Scientist: An arginine stands out on a helix of our target, a bacterial MaoC-like domain-containing protein, beside a strand that pairs with an 82-residue minibinder.

The target sequence is MILGQEFTVDFQISEKIYSGFINIFDDRNALHISDEYARSKGFESRVMHGNILCGFLSRFVGELLPVENTVIHSIAINFRNPCYLEEVVTLKARVEEVHESVSVYVFKFSFIIGSRTAATGNLQIGLLK

The starting binder is NSEENKFMMRIKEVEFDGEEYYLIYNVEGGEAFYTVRPASSKQPLPAEIPASDVGKPIDDMSEEDKQEVVKILLERYEELNN

This is the structural model for those sequences.
């Protein structure tokens, strides 16, 4: 990976992912499980748990990067706009810092749905021996 | 225009013939080309297709379009092994 390198990846907010998060972590806030409640608060429908985006970051680092032995050091994420069930969210990640001697890389990222930004942040990873 | 157009990857997940692949659109030094990586590997196969040979932008490709590009890349890889 080199400074300024960009990665663009699509993730679908599938029923499996959406309900899987609820069933595993038991965050059953009405905003996430009731379309009627979410609409009463001005949203289009049930709102995806923002932390699912960190799951997509985990897949990006562990599976999609063409780099062996990756580990996440930190995620700093700011939630900007809601995501909805069945939407496709696009991760755009750019290598902002390369620290070759210590095998550390810093990405600046955004999650985008069409013209709206769902989230932004910074991701630091390392390479294990 | 100079700092970002050296290296870029756009990655799409594609199932082809019962296997999972990553179809990768690459930009390197002003050259745009496709590669394919089996999901079981961290390395793309050495076969390439110039983006100009495909014509349709990756974001406009249907699932069938992406599968066809994967198929062509796999065929080119087989040719390289002979």

How do they meet?

Colleague: The binder's first strand makes backbone hydrogen bonds with target Glu6 and Thr8. Binder Glu13 and Tyr22 engage that arginine, Arg59, while binder Arg37 and Lys42 bond to the backbone near the helix's end. All structures and outcomes here are computed, and none is measured.

Scientist: What does Ser40 to His do, in a binder loop?

Colleague: Predicted affinity increases greatly. Serine has no stable contact, whereas histidine lies against target Glu63 and hydrogen-bonds to it, also through the backbone. Binder Tyr22 now rests on Glu63 too. The longer polar side chain apparently bridges a gap, and this becomes the running best.

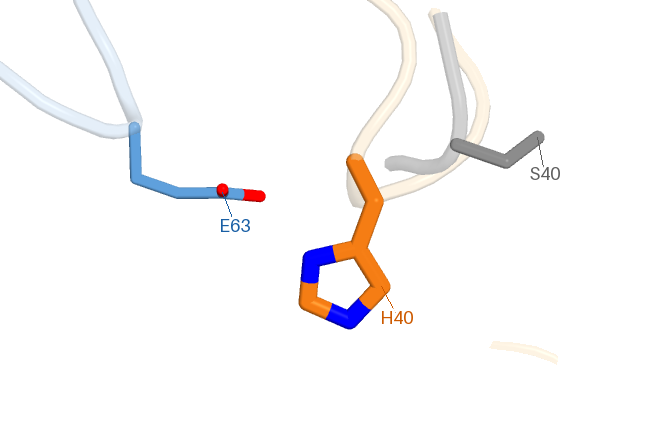
Ser40 to His beside target Glu63, with old side chains gray, new ones orange and target residues blue. Dashes in these pictures mark polar contacts in a single prediction; the description keeps to bonds found in a majority of the models.

Scientist: How about Phe7 to Asn and Met8 to Ala on the first strand, with Arg37 to Tyr on the third?

Colleague: That candidate underperforms in silico. Asn7 loses phenylalanine's contact with target Gln5, and Ala8 only grazes target Glu6. Tyr37 gains target Pro66 but gives up a bond to Glu63's backbone. Any of these losses could matter.

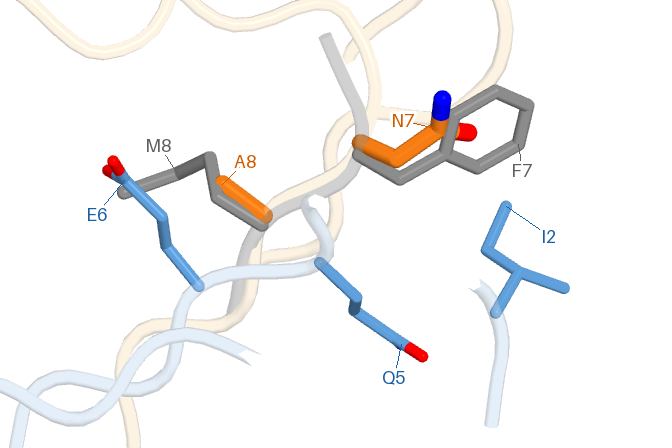
Phe7 to Asn and Met8 to Ala near target Ile2, Gln5 and Glu6.

Scientist: And Arg10 to Glu, Glu20 to Phe and Arg37 to Leu, one on each strand?

Colleague: The predicted effect is strongly negative, with no reliable binding arrangement. Glu10 would put an acid where arginine pairs with target Asp10, and leucine's side chain cannot replace Arg37's hydrogen bonds. Both are plausible causes. Glu20 has no lasting contact to lose.

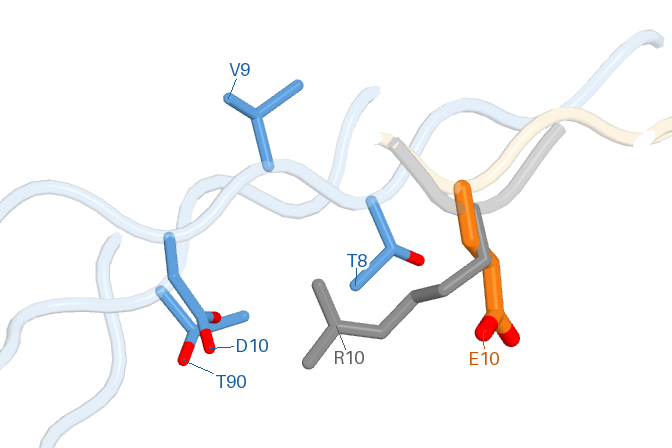
Arg10 to Glu near target Thr8, Val9, Asp10 and Thr90.

Scientist: What about Tyr22 to His on the second strand, plus Ala39 to Val and Lys42 to Arg in the loop?

Colleague: Predicted affinity decreases sharply. His22 lacks tyrosine's bonds to target Arg59 and Glu63, and Val39 makes no regular contact. Arg42 stays against target Glu68 but loses lysine's bonds to the Gly62 and Leu65 backbone. Binder Arg10 and His40 also shed contacts, so the damage is widespread.

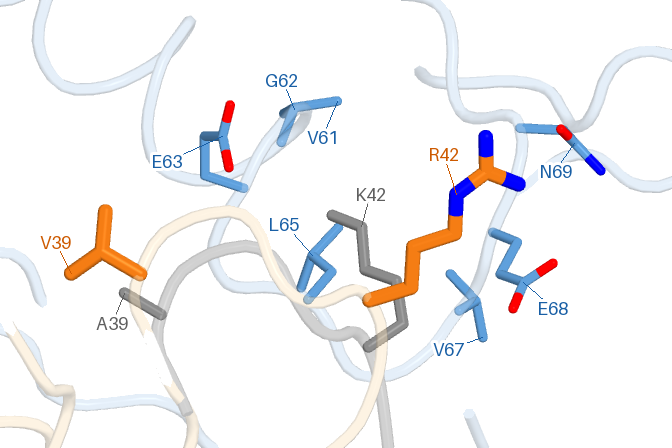
Lys42 to Arg and Ala39 to Val near target Gly62, Glu63, Leu65 and Glu68.

Scientist: Suppose we combine Ile11 to Asn on the first strand with Ala39 to Lys and His40 to Arg?

Colleague: The combination is predicted to be very harmful, and its placement is uncertain. It replaces the isoleucine resting on target Val9 and the histidine holding Glu63, along with an alanine that just brushes Glu63. Their effects cannot be separated here.

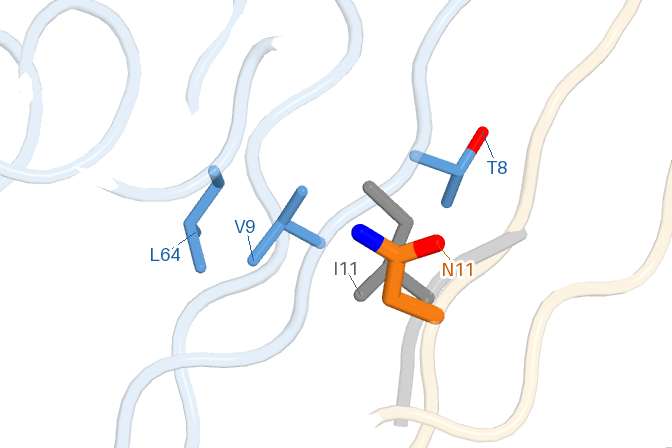
Ile11 to Asn near target Thr8, Val9 and Leu64.

Scientist: What happens with Phe7 to Lys, Ile11 to Ser and Arg37 to Met?

Colleague: This candidate underperforms badly in silico, without a dependable docked structure. Hydrophobic side chains against target Ile2 and Val9 become charged or polar, and methionine lacks arginine's hydrogen-bond donors. Those changes may compound one another.

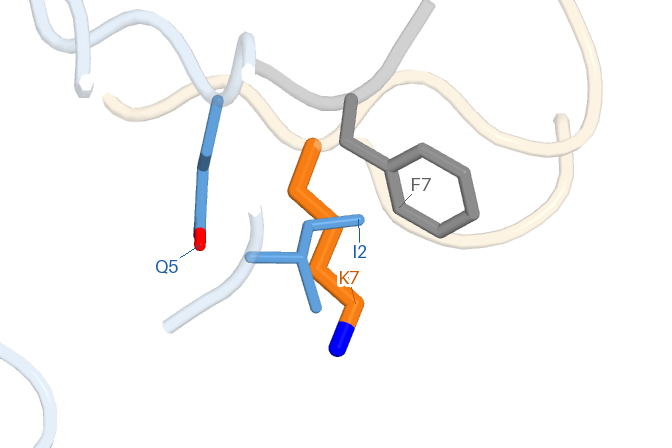
Phe7 to Lys near target Ile2 and Gln5.

Scientist: And Phe7 to Asn with Met8 to Tyr, plus Glu31 to Lys on the third strand?

Colleague: Predicted affinity increases, and all three swaps enter the running best. Asn7 keeps phenylalanine's contacts with target Ile2, Gln5 and Glu6. Tyr8 covers Glu6 as methionine does, but also lies against target Thr8 and hydrogen-bonds to it. Position 31 stays out of contact. Tyrosine's extra reach is a plausible explanation, though no candidate isolates it.

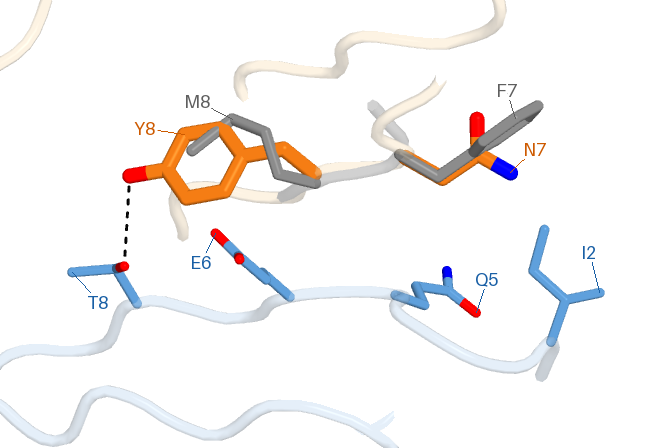
Phe7 to Asn and Met8 to Tyr near target Ile2, Gln5, Glu6 and Thr8.

Scientist: What of Glu20 to Thr and Val27 to Ile on the second strand, with Ser52 to Lys in a loop?

Colleague: They are predicted to be harmless but bring no clear gain. None of these positions consistently touches the target before or after, and the running best stands.

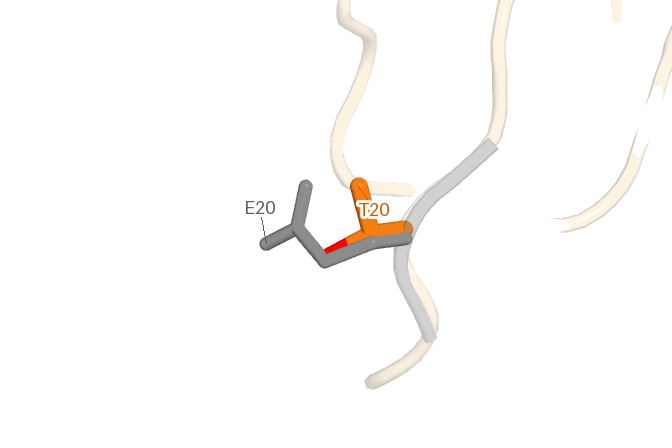
Glu20 to Thr, with no target residue close enough to draw.

Scientist: How do Tyr8 to Ile, Glu13 to Gln and Arg37 to Ala fare?

Colleague: Their predicted effect is heavily negative, and the complex cannot be modelled with confidence. They remove the hydroxyl available to target Thr8, the charge pairing with Arg59, and the side chain bonding to the Glu63 and Leu64 backbone. The combined polar losses probably matter.

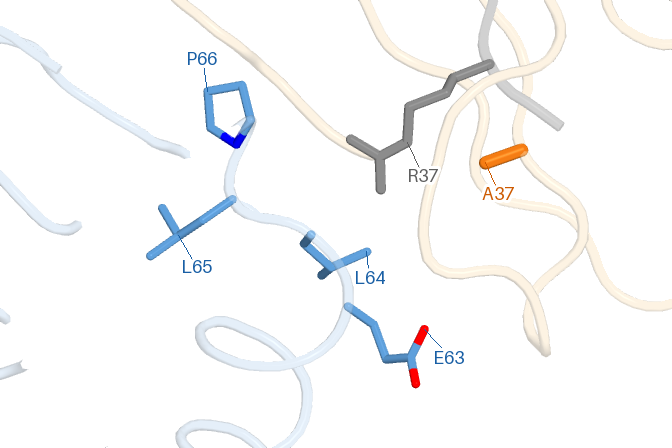
Arg37 to Ala near target Glu63, Leu64, Leu65 and Pro66.

Scientist: What does Ile11 to Gln do alone?

Colleague: Predicted affinity decreases steeply. Glutamine keeps the backbone pairing with target Thr8 and still meets Val9, so the contacts alone don't explain it. My inference is that a polar amide suits this hydrophobic spot poorly, which also fits the candidates carrying Asn11 and Ser11. Isoleucine's preference for strands may contribute.

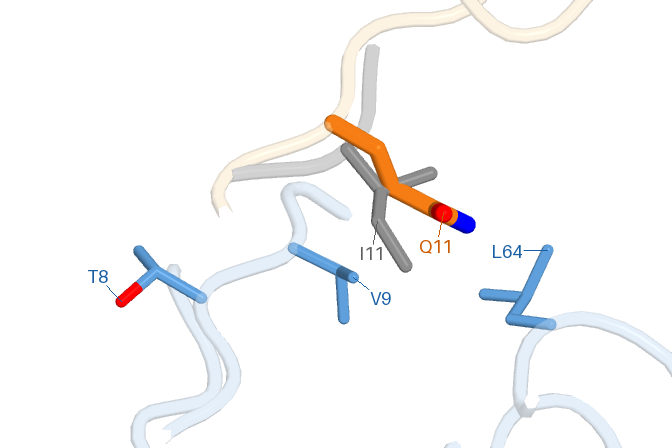
Ile11 to Gln near target Thr8, Val9 and Leu64.

Scientist: And Glu13 to Tyr, Arg37 to Tyr and Ala39 to Arg?

Colleague: In silico, that candidate underperforms by a wide margin. Tyr13 loses the salt bridge to target Arg59, and Tyr37 only skims Glu63, without arginine's backbone bonds. Arg39 gains a salt bridge to Glu63 but brings positive charge near Arg59. Binder Tyr22 and His40 lose bonds too, so the new pairing seems poor compensation.

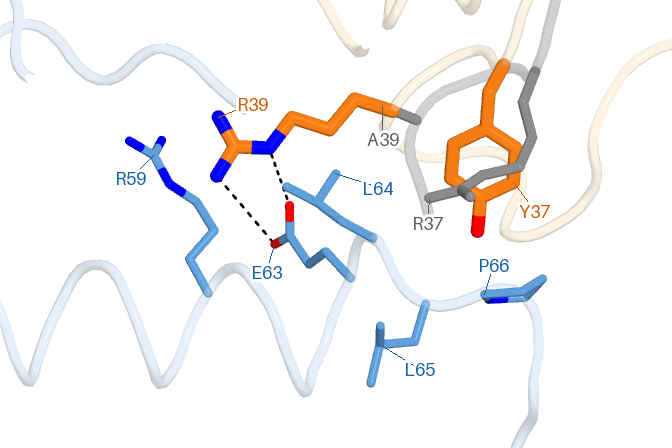
Arg37 to Tyr and Ala39 to Arg near target Arg59, Glu63, Leu64 and Pro66.

Scientist: What about Lys42 to Leu by itself?

Colleague: It is predicted to be severely harmful. Lysine bonds to target Gly62's backbone and lies along Val67 and Glu68, whereas leucine hardly reaches Glu68. Binder Tyr22 and Arg37 also lose contacts. Lysine's amine probably suits the carbonyls at the helix's end, and since Arg42 also misses them, shape may matter alongside charge.

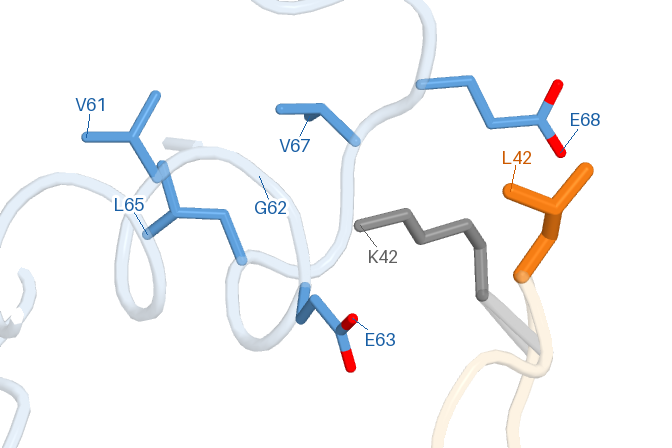
Lys42 to Leu near target Gly62, Val67 and Glu68.

Scientist: Consider Lys6 to His, just before the first strand, with Tyr8 to Trp and Lys12 to Tyr on it.

Colleague: The predicted effect is markedly negative. His6 and Tyr12 lose the lysines' salt bridges to target Glu6 and Asp10. Trp8 still hydrogen-bonds to Thr8 but no longer lies against it. Removing positive charges beside this acidic strand may be costly, though the swaps are confounded.

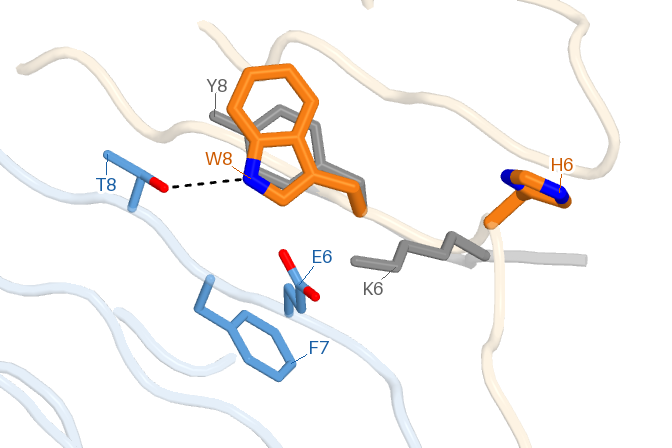
Tyr8 to Trp and Lys6 to His near target Glu6, Phe7 and Thr8.

Scientist: And Lys6 to Arg, with Glu19 to Lys and Ala32 to Glu on the second and third strands?

Colleague: This candidate outperforms the running best in silico and replaces it. Arg6 loses the salt bridge and only brushes target Glu6, while positions 19 and 32 remain out of contact. Binder Asn7 gains a hydrogen bond to target Gln5, but the contacts don't clearly account for the improvement.

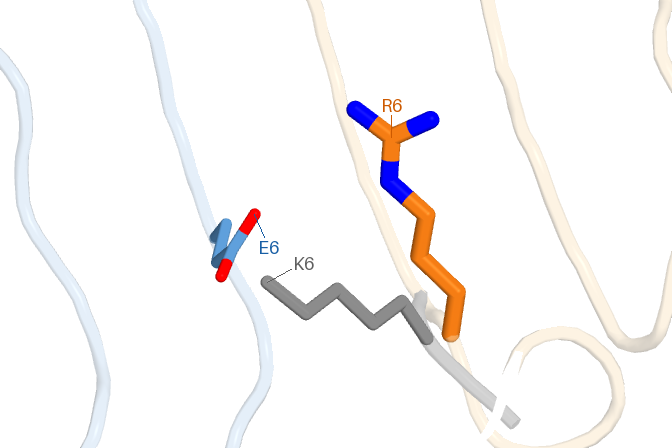
Lys6 to Arg beside target Glu6.

Scientist: What does Ala39 to Lys do alone?

Colleague: Predicted affinity is essentially unchanged, so alanine stays. A faint contact with target Glu63 gives way to positive charge near Arg59, with little apparent cost. That points toward Asn11 or Arg40 as the trouble in the earlier Lys39 candidate.

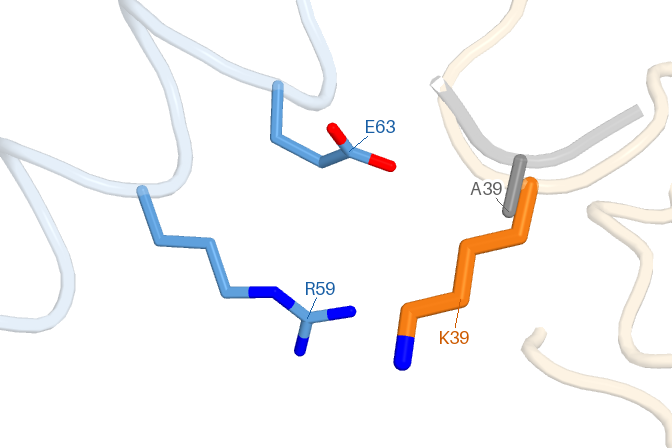
Ala39 to Lys near target Arg59 and Glu63.

Scientist: How about Asn1 to Ile, at the binder's tip?

Colleague: The predicted effect is neutral, and the swap isn't kept. Asparagine has no stable contact and isoleucine merely grazes target Gly4, probably too little to matter.

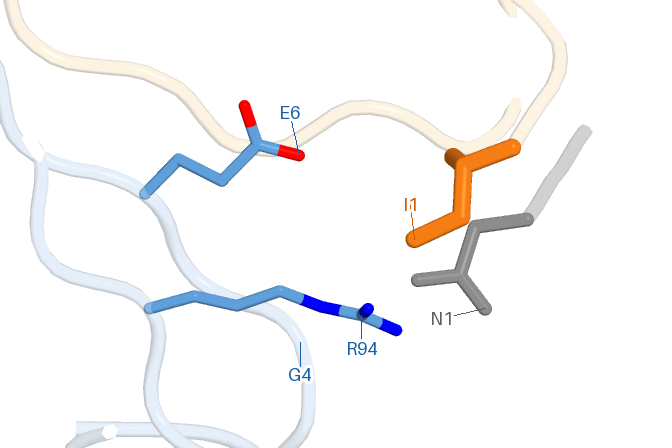
Asn1 to Ile near target Gly4, Glu6 and Arg94.

Scientist: And Tyr8 to Ile, Met9 to Gln and Lys31 to Asp?

Colleague: Predicted affinity decreases. Ile8 keeps target Glu6 but loses Thr8. Gln9 preserves the strand pairing and contact with target Phe7, yet loses methionine's contact with Pro66. Position 31 remains uninvolved. Reduced coverage of the target is a likely cause.

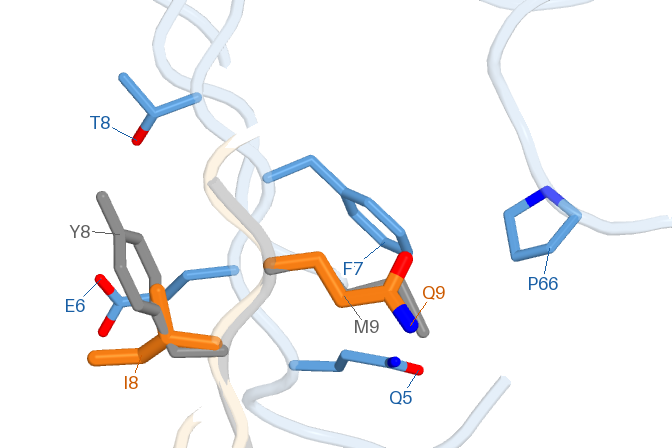
Met9 to Gln and Tyr8 to Ile near target Glu6, Phe7, Thr8 and Pro66.

Scientist: Which design is best overall?

Colleague: The one carrying Arg6, Asn7, Tyr8, Lys19, Lys31, Glu32 and His40. It far outperforms the start in silico, with a confidently modelled interface.

Its sequence is NSEENRNYMRIKEVEFDGKEYYLIYNVEGGKEFYTVRPAHSKQPLPAEIPASDVGKPIDDMSEEDKQEVVKILLERYEELNN

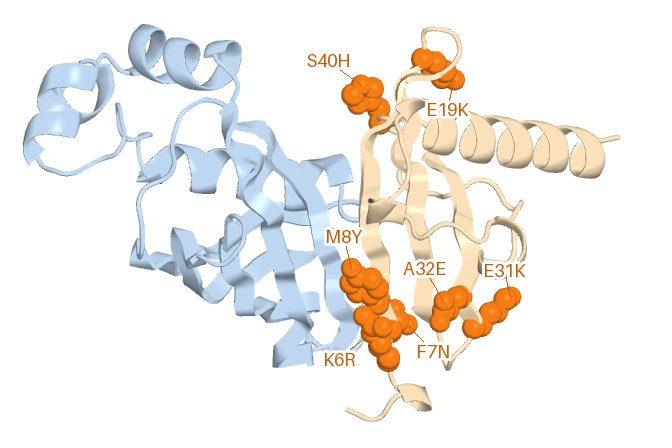
The final complex, with the target pale blue, the binder pale orange and changed side chains as orange spheres.

Scientist: So what does this target want from a binder?

Colleague: The predictions favor a paired strand with hydrophobic Ile11 against target Val9, and a loop offering His40 to target Glu63 and Lys42 to the backbone at the helix's end. Single swaps support those three choices.

Combined swaps give weaker support to the rest. They favor binder Tyr8 reaching target Thr8, Met9 against Phe7 and Pro66, and positive Arg10 and Lys12 by Asp10. At the helix, they favor acidic Glu13 and Tyr22's hydroxyl facing target Arg59, with Arg37 donating hydrogen bonds to the backbone. They argue against polar residues at binder position 11, leucine at 42, and giving up the charge pairs with target Asp10 and Arg59.